Q: A phenylalanine on one of the target's strands lies against the CDR1 loop of a nanobody binder. The target is a murein L,D-transpeptidase from an unclassified Okeania.

Target sequence: MKTFLLLTNTGKLDYTGCNILKLEYVKDSEPVDSIHCCSGAPGRQFFRKGCDSWARSLEPLPEGQWYVDDIVWAGDTDVFDAYQIWSSGIGPVTIPLEYVGPEETDRSAIEIHIDWNSRYSPGTAGCIGIYSIEDMKKLVEWLRESDPRDLFVDWELGSCPISAE

Starting nanobody: QVQLVETGGGLVQPGGSLRLSCTASGIIFMVYWMNWVRQAPGKGLEWLSSINPLGERTTYADSVKGRFTISRDNAKNTLYLQMNSLQPDDTAVYFCARGVFVGGEEEPDNWGQGTQVTVSS

Predicted structure:
Amino acid sequence: MKTFLLLTNTGKLDYTGCNILKLEYVKDSEPVDSIHCCSGAPGRQFFRKGCDSWARSLEPLPEGQWYVDDIVWAGDTDVFDAYQIWSSGIGPVTIPLEYVGPEETDRSAIEIHIDWNSRYSPGTAGCIGIYSIEDMKKLVEWLRESDPRDLFVDWELGSCPISAE
Amino acid sequence: QVQLVETGGGLVQPGGSLRLSCTASGIIFMVYWMNWVRQAPGKGLEWLSSINPLGERTTYADSVKGRFTISRDNAKNTLYLQMNSLQPDDTAVYFCARGVFVGGEEEPDNWGQGTQVTVSS
């Protein structure tokens, strides 16, 4: 696998208290570009493996490999229009993610979207929140350029404990 | 957390060979650039070689070109350094390190404990 996305923690905080994450575009095994983003809610910034991550925790998406699904547009066309927003307030585009492994996880309905409401409702419920439309446009360009289908989320946590059962 | 463990050092005669290994845990090894660096007695750190995530691109310091070969096995989370034609000047502690070395900007950010290589007759 030569082309993929890599999500890591910068170790720095944004003004709301969420960890600033780095989403890096790797093409042909070379880092090409990156954007900053967040995941989870302020006060819930606990980075977990899939095996330790729980639905409704409001924590960042768990560490592991994720499949990057097709771009979903809120409007009738696949063109950026900041006014084409779903009733949830998300849009104009989302990129659904599916957890691949290596563990199992209860976390579902995770996607990449713009975080329009960061001042009023900072962070996300676990999705990858992009801070600006400019950065989301970059991400869409990466996806259209080389169609990276693998996202690696590395929180530097090591292996899950093996259950004694 | 992140652990890098070097092995394979030892005592070798001039002209000899050694193969160093670095086993990584606590990271998704296959997505990172990896490096070998050494520190001779009383000296600073010297970068030796870098390898990209897939192992398709390698770079070497002039001091080791043609004698040392970096490689990796991503299935085993292991980085290697094959060292041939060793000389007394190669005596040092050898470290593996994660990170990108590009134009003097990035320094490797994780280091192993190192393995001693001693080249002596």
């Amino acid at each position: 696998m030569k082309t993929f996305l890599l999500l890591t923690n910068t170790g720095k905080l944004d003004y709301t208290g969420c960890n600033i994450l780095k989403l890096e575009y790797v093409k042909d095994s070379e880092p090409v570009d990156s954007i900053h983003c967040c995941s989870g809610a302020p006060g819930r910034q606990f980075f977990r493996k899939g095996c330790d991550s729980w639905a409704r925790s409001l924590e960042p998406l768990p560490e592991g490999q994720w499949y990057v699904d097709d771009i979903v547009w809120a409007g009738d066309t696949d063109v950026f229009d900041a006014y084409q927003i779903w009733s949830s307030g998300i849009g104009p585009v989302t990129i659904p993610l599916e957890y691949v492994g290596p563990e199992e996880t209860d976390r579902s309905a995770i996607e990449i979207h713009i975080d329009w409401n960061s001042r009023y409702s900072p962070g996300t419920a676990g999705c990858i929140g992009i801070y600006s439309i400019e950065d989301m446009k970059k991400l869409v360009e990466w996806l259209r350029e080389s169609d990276p289908r693998d996202l690696f989320v590395d929180w530097e946590l090591g292996s899950c404990p093996i259950s004694a059962e | 957390q992140v652990q890098l463990v070097e092995t394979g050092g030892g005592l070798v005669q001039p002209g000899g060979s050694l193969r160093l290994s670095c086993t990584a845990s606590g990271i998704i090894f296959m997505v990172y650039w990896m490096n070998w660096v050494r520190q001779a007695p009383g000296k600073g750190l010297e970068w030796l070689s870098s390898i990209n995530p897939l192992g398709e691109r390698t770079t070497y310091a002039d001091s080791v070109k043609g004698r040392f070969t970096i490689s990796r096995d991503n299935a085993k989370n292991t980085l290697y350094l094959q060292m041939n034609s060793l000389q007394p000047d190669d005596t040092a502690v050898y470290f593996c390190a994660r990170g990108v070395f590009v134009g003097g900007e990035e320094e490797p950010d994780n280091w192993g404990q190192g393995t001693q290589v001693t080249v002596s007759s």

How do they meet?

A: All structures and binding effects here come from computation, and none is measured at the bench. With each chain numbered sequentially, binder Ile28, Met30 and Val31 gather around that phenylalanine, target Phe152. CDR2 meets the target's N-terminus and Glu30, while CDR3 reaches its Glu156. Each design is compared with the parent sequence, meaning the best so far.

Q: Binder Leu54 rests on target Met1 and Lys2, and binder Glu56 grazes that lysine. Do the CDR2 replacements p.Leu54Arg and p.Glu56Ser disrupt association?

A: Yes, predicted association suffers, and no reliable pose emerges. A more positive loop may be unwelcome beside the target's lysine, though neither replacement is tested alone.

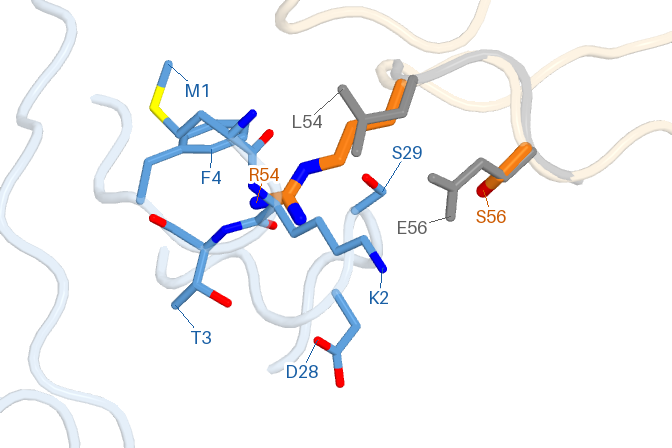
Replacements p.Leu54Arg and p.Glu56Ser are overlaid on the parent pose near target Met1 and Lys2, with old side chains gray, new ones orange and target residues blue. Throughout, dashed lines are the polar contacts of just the one model drawn; the text follows the consensus of the predictions, so the two can differ.

Q: In CDR1, Tyr32 lies against target Asp154 and hydrogen-bonds to it. Is p.Tyr32Ile favourable or unfavourable for binding?

A: Unfavourable in the prediction, with the binder's placement uncertain. Isoleucine has no hydroxyl to offer the carboxylate, which may explain the loss.

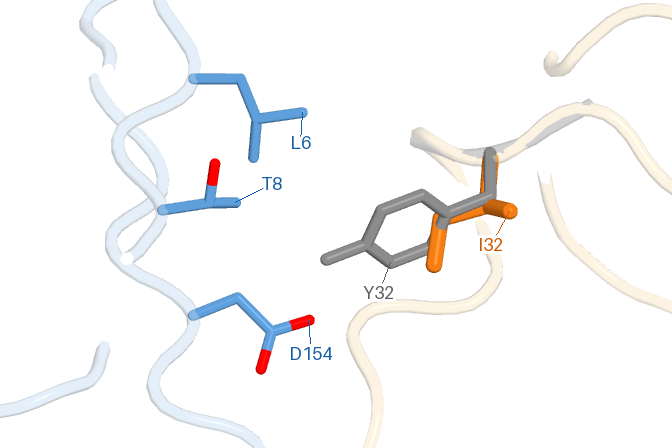
Replacement p.Tyr32Ile is overlaid on the parent pose near target Leu6, Thr8 and Asp154.

Q: Binder Gly26 skims the target around Asp154 and Gly158, and binder Arg57 forms a salt bridge with target Glu30. Does a design with p.Gly26Ser and p.Arg57Asn gain or lose affinity?

A: It loses predicted affinity and has no dependable pose. Removing the charge pair is a plausible cause, but the serine may contribute.

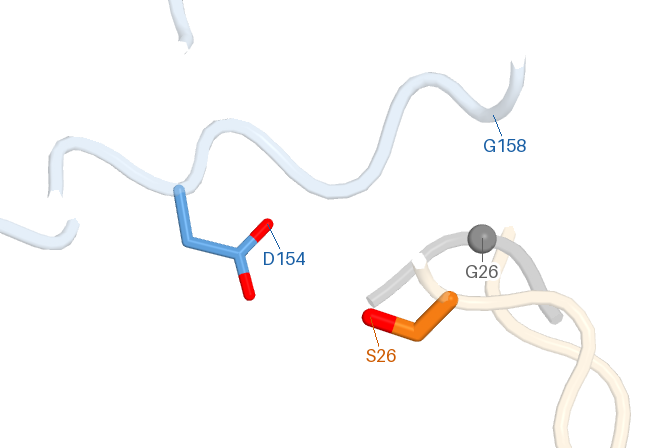
Replacement p.Gly26Ser is overlaid on the parent pose near target Asp154 and Gly158.

Q: Binder Asn52 brushes target Ser29 and Glu30. How does p.Asn52Leu change affinity when combined with p.Tyr32Gln, at the tyrosine bonded to target Asp154?

A: The pair is expected to lower it, and the new contacts are unresolved. Glutamine can donate hydrogen bonds but may lack the ring's reach and packing; leucine's share is unknown.

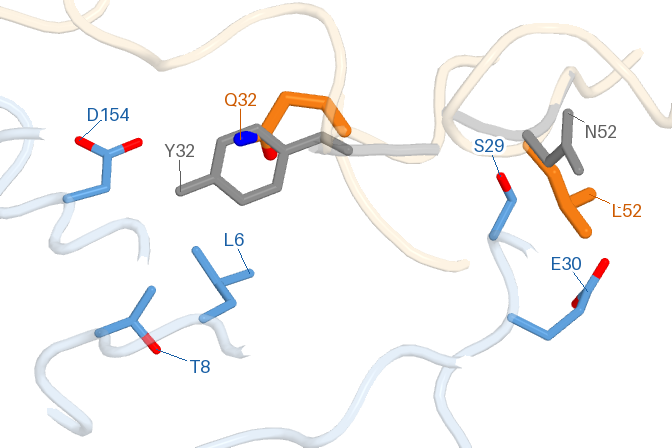
Replacements p.Tyr32Gln and p.Asn52Leu are overlaid on the parent pose near target Ser29, Glu30 and Asp154.

Q: In CDR3, Arg98 makes a salt bridge to target Glu156. Any binding benefit from p.Arg98Tyr?

A: None. It is a predicted liability and leaves no trustworthy pose. A neutral ring probably cannot stand in for a positive charge facing this acidic loop residue.

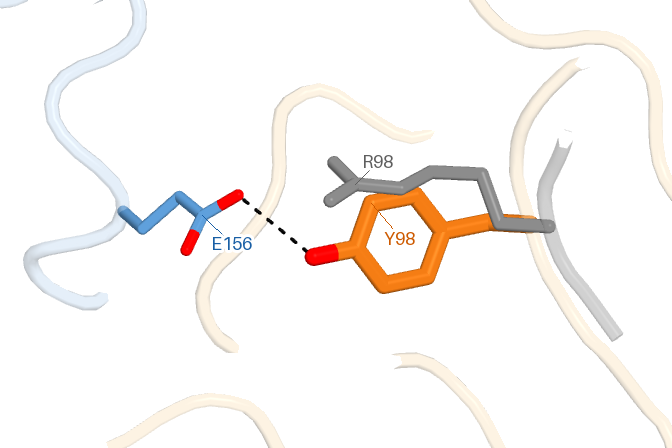
Replacement p.Arg98Tyr is shown with target Glu156.

Q: Pro53 in CDR2 only just reaches target Ser29. Is p.Pro53Asn a favourable change?

A: Yes, predicted binding improves greatly, and this becomes the parent sequence. Asn53 hydrogen-bonds to target Ser29 and the backbone of target Met1. Its amide seems to link polar groups that proline's hydrocarbon side chain cannot engage.

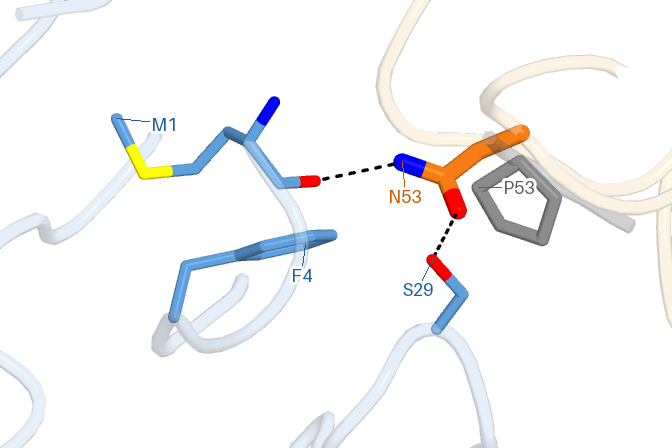
Replacement p.Pro53Asn is shown with target Met1, Phe4 and Ser29.

Q: Binder Leu54 still rests on target Met1 and Lys2, and binder Glu56 now forms a salt bridge with that lysine. Do p.Leu54Glu and p.Glu56Asp disrupt association?

A: No, modelled association is promoted, and both are carried forward. Glu54 keeps the packing and adds a hydrogen bond to the target's Met1 backbone, while Asp56 keeps the bridge. Binder Asn52 gains a bond to target Ser29, and binder Phe101 takes over from Trp33 against target Glu30. Extra negative charge plausibly suits this end of the target, though the credit belongs to the pair.

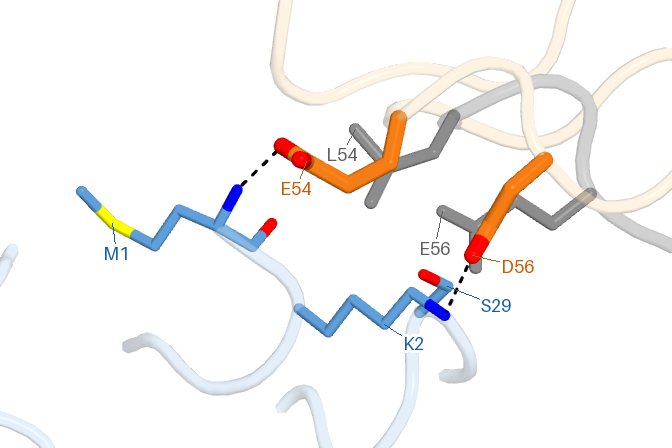
Replacements p.Leu54Glu and p.Glu56Asp are shown with target Met1, Lys2 and Ser29.

Q: Binder Ile28 sits against target Phe152 and Asp154, and both its backbone and binder Tyr32 hydrogen-bond to that aspartate. Are p.Ile28Arg and p.Tyr32Asn together favourable or unfavourable?

A: Strongly unfavourable for predicted binding, with no credible pose. Putting a charge against the phenylalanine while shortening the aspartate's partner probably undermines CDR1's fit on these strands.

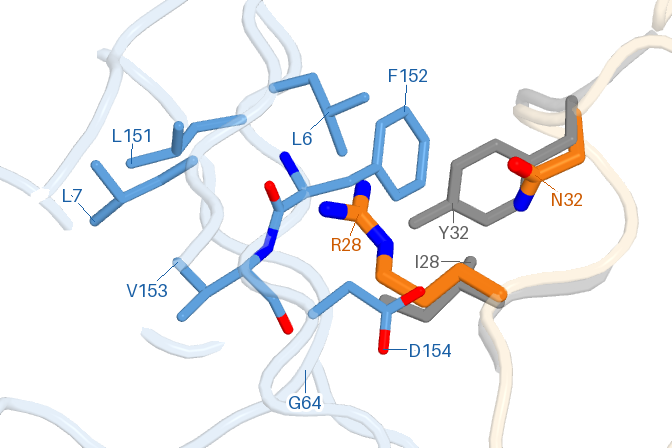
Replacements p.Ile28Arg and p.Tyr32Asn are overlaid on the parent pose near target Leu6, Phe152 and Asp154.

Q: Binder Val31 nestles against target Phe4, Leu6 and Phe152, and Phe101 in CDR3 leans on target Glu30 and Pro31. Is affinity gained or lost with p.Val31Ile and p.Phe101Met?

A: Computed affinity is lost. Ile31 keeps the same partners, but Met101 makes no lasting contact, which suggests that the missing ring matters.

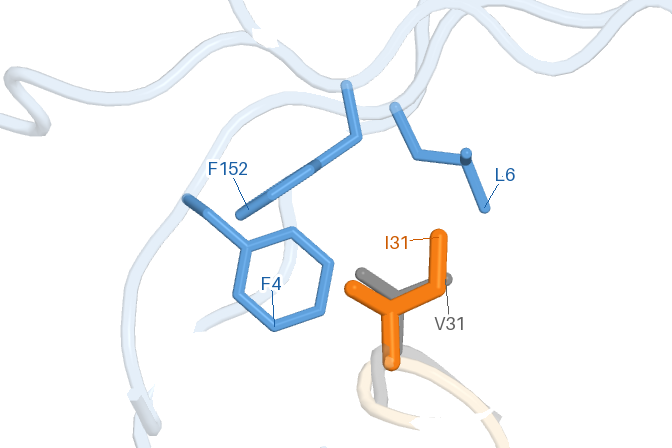
Replacement p.Val31Ile is shown with target Phe4, Leu6 and Phe152.

Q: Binder Gly26 lightly touches target Asp154, Glu156 and Leu157, while binder Asp56 pairs with target Lys2. How do p.Gly26Lys and p.Asp56Thr change affinity?

A: They are predicted to lower it. Lys26 settles against target Leu157 and Gly158, and binder Ile27 against target Glu156, but Thr56 has no stable partner. The added packing apparently fails to repay the lost salt bridge.

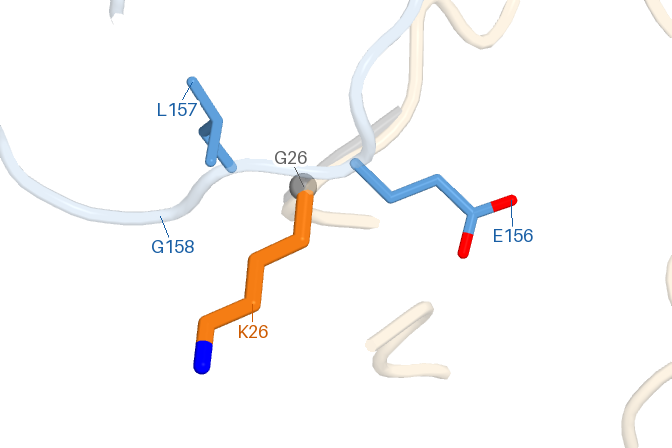
Replacement p.Gly26Lys is shown with target Glu156, Leu157 and Gly158.

Q: Binder Asn53 bonds to target Met1 and Ser29, near the bridge from binder Asp56 to target Lys2. Any benefit from p.Asn53Val with p.Asp56Tyr?

A: None, and the predicted cost is large. Val53 merely rests on target Ser29. Tyr56 contacts target Met1 and Ser29 and bonds to the target's Asp28 backbone, but the bridge is gone. Although binder Glu54 gains a bond to the target's Lys2 backbone, binder Asn52 and Arg57 lose hydrogen bonds, and binder Phe101 leaves target Glu30. The new contacts seem a poor substitute for CDR2's polar network.

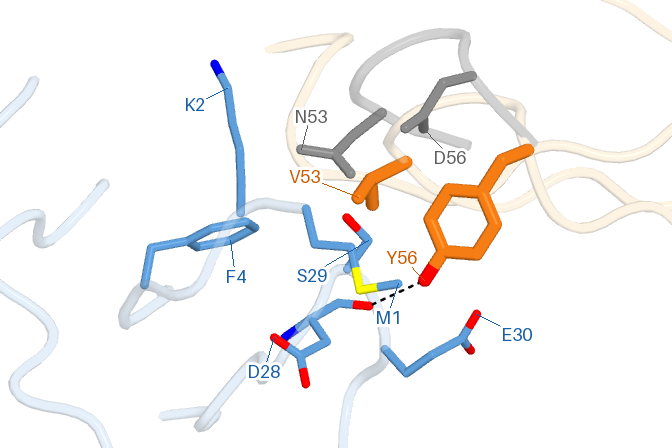
Replacements p.Asn53Val and p.Asp56Tyr are shown with target Met1, Lys2, Asp28 and Ser29.

Q: With binder Ile28 against target Phe152 and Asp154, and binder Asn52 bonded to target Ser29, is p.Ile28Val plus p.Asn52Leu favourable?

A: No, it is predicted to be highly unfavourable, and the binder cannot be placed reliably. Valine offers less nonpolar surface and leucine's side chain cannot hydrogen-bond, so either could be responsible.

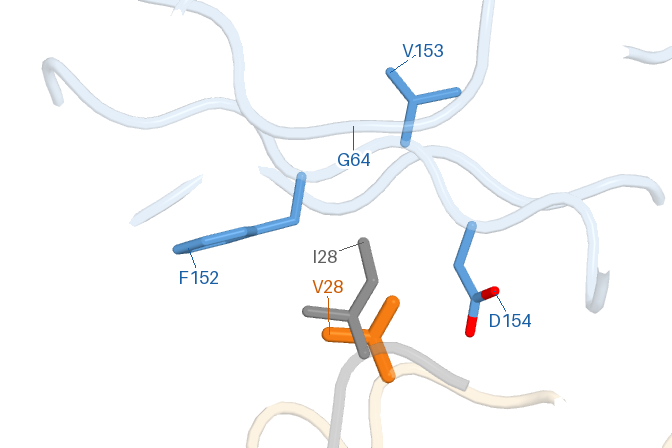
Replacement p.Ile28Val is shown with target Phe152, Val153 and Asp154.

Q: Binder Ile27 grazes target Asp154 and Glu156. Does p.Ile27Leu disrupt association when joined by p.Asn52Asp, at the asparagine bonded to target Ser29?

A: No, modelled association is about the same, and the parent sequence stays. Leu27 remains peripheral. Asp52 exchanges the hydrogen bond for packing on target Ser29 and a salt bridge to target Lys2, while binder Arg57 adds packing against target Glu30. These gains and losses may cancel.

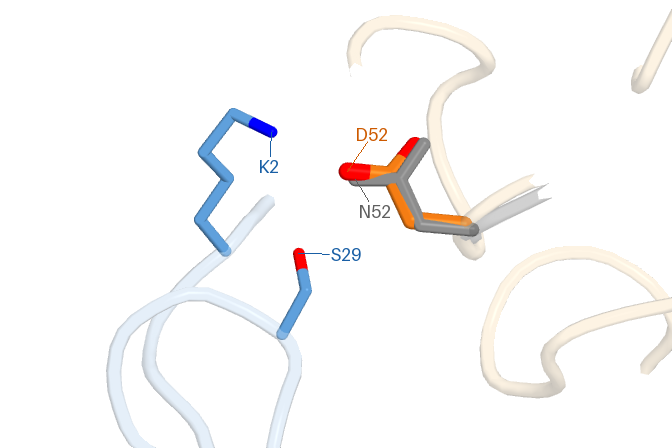
Replacement p.Asn52Asp is shown with target Lys2 and Ser29.

Q: Binder Ile27 has that same light contact, and Glu106 in CDR3 has no consistent one. Are p.Ile27Tyr and p.Glu106Leu favourable or unfavourable?

A: Favourable in the prediction, and both enter the parent sequence. Tyr27 only skims target Asp154, Glu156 and Leu157, and Leu106 finds no steady partner. Binder Tyr32 takes over from Val31 against target Leu6, and binder Trp33 gains packing on target Ser29. The replaced residues' own contacts do not explain the gain.

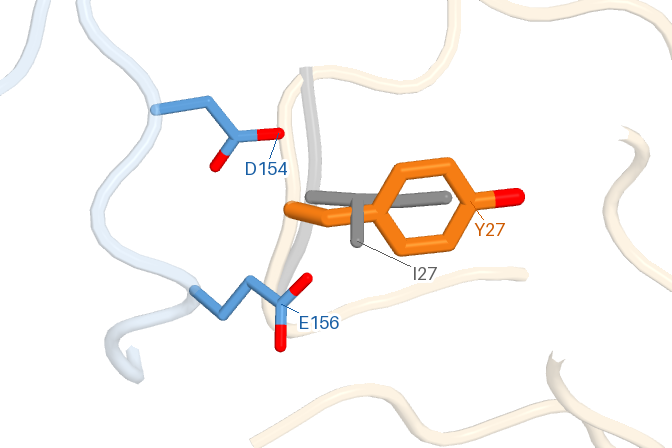
Replacement p.Ile27Tyr is shown with target Asp154 and Glu156.

Q: Trp33 in CDR1 lies on target Ser29 and bonds to its backbone, while binder Arg98 pairs with target Glu156. Does the p.Trp33Tyr and p.Arg98Lys design gain or lose affinity?

A: It loses predicted affinity. Lys98 preserves the bridge, but Tyr33 shifts onto target Glu30 and Pro31, bonding to the glutamate. Binder Phe101 loses its packing there, and binder Asn52 its bond to target Ser29. Despite new packing elsewhere, the tyrosine may displace useful neighbours, or lysine may be a poorer partner than arginine.

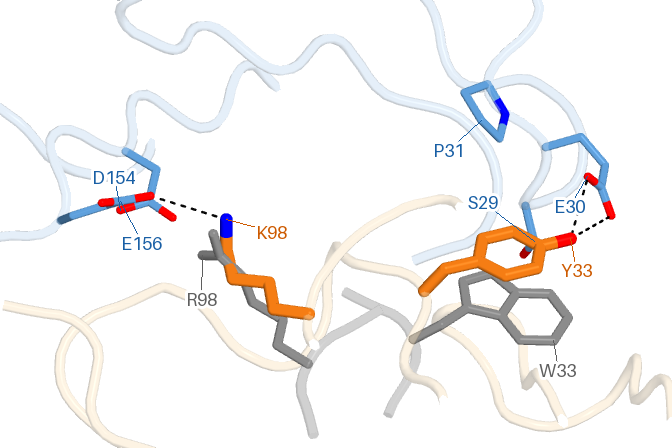
Replacements p.Trp33Tyr and p.Arg98Lys are shown with target Ser29, Glu30, Pro31 and Glu156.

Q: Binder Tyr27 skims the target around Glu156, and binder Trp33 holds target Ser29. How do p.Tyr27Phe and p.Trp33Phe change affinity?

A: They are expected to leave it roughly unchanged, and neither is kept. Phe27 stays marginal, while Phe33 loses the backbone bond but rests on target Ser29 and Glu30. Aromatic packing may suffice here.

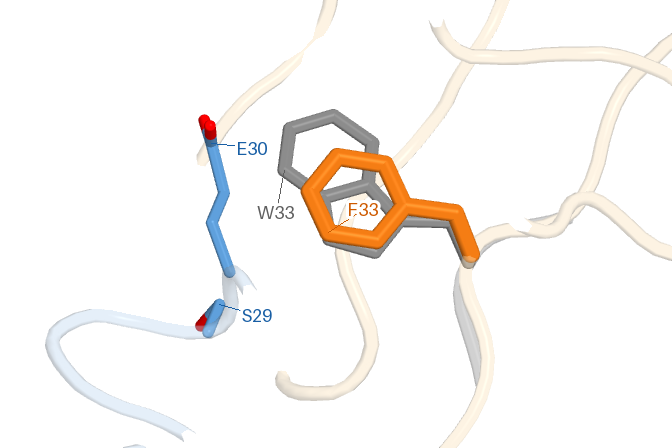
Replacement p.Trp33Phe is shown with target Ser29 and Glu30.

Q: Binder Arg57 bonds to the target's Asp28 backbone and pairs with its Glu30, as binder Arg98 does with its Glu156. Any benefit from p.Arg57Lys with p.Arg98Ser?

A: None. They are a severe predicted liability, with no convincing pose. Serine cannot form a salt bridge, echoing tyrosine at that position, and lysine may not reproduce arginine's hydrogen bonding.

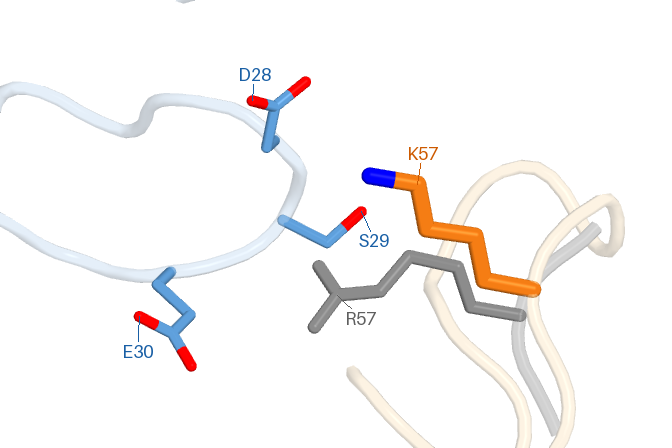
Replacement p.Arg57Lys is shown with target Asp28, Ser29 and Glu30.

Q: Binder Tyr32 touches target Leu6 and bonds to target Asp154, and binder Phe101 covers target Glu30 and Pro31. Is p.Tyr32His with p.Phe101Leu favourable?

A: No, computed binding is far worse. His32 scarcely reaches the tyrosine's partners, and Leu101 holds no steady contact. Both smaller side chains probably fall short, though their effects are not separated.

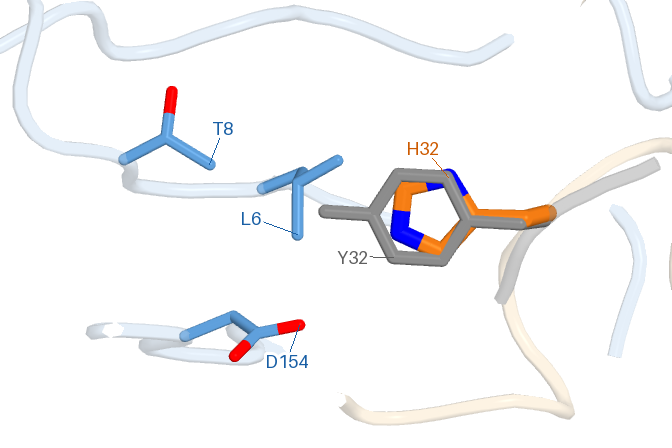
Replacement p.Tyr32His is shown with target Leu6, Thr8 and Asp154.

Q: Which design ranks best overall?

A: The one carrying p.Ile27Tyr, p.Pro53Asn, p.Leu54Glu, p.Glu56Asp and p.Glu106Leu. Its predicted binding is far better than the starting nanobody's, and its interface is modelled with confidence.

Its sequence: QVQLVETGGGLVQPGGSLRLSCTASGYIFMVYWMNWVRQAPGKGLEWLSSINNEGDRTTYADSVKGRFTISRDNAKNTLYLQMNSLQPDDTAVYFCARGVFVGGELEPDNWGQGTQVTVSS

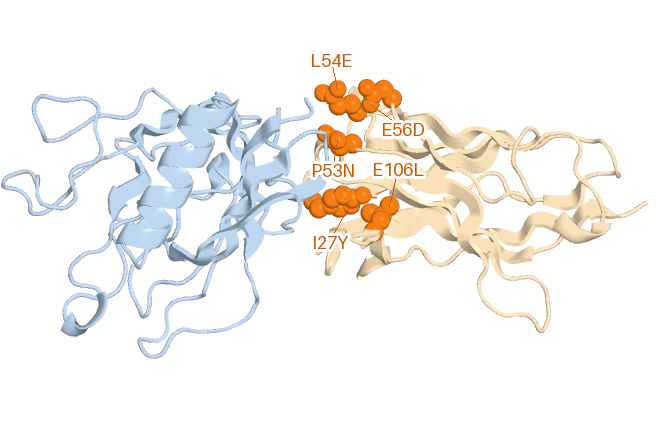
The whole complex shows the target in pale blue and the binder in pale orange, with side chains that differ from the start as orange spheres.

Q: What does this target want from a binder?

A: Against the target's Phe4, Leu6 and Phe152, the predictions favour a nonpolar CDR1 face of Ile28, Met30, Val31 and Tyr32, with the tyrosine also bonding to target Asp154. Around target Met1, Lys2 and Ser29, they favour a polar, acidic CDR2. Binder Asn53 has the clearest support, accompanied by Asn52, Glu54 and Asp56. They also favour binder Arg57 and Arg98 opposite target Glu30 and Glu156 respectively, with aromatic rings at binder positions 33 and 101.

Binder position 27 appears tolerant, as do aspartate at 52 and phenylalanine at 33. Isolated replacements warn against giving up the binder's Tyr32 or the charge of its Arg98. Paired ones suggest, less certainly, avoiding nonpolar residues at 52 and 53, a positive charge at 54, a neutral residue at 56, a smaller or charged one at 28, and loss of the ring at 101.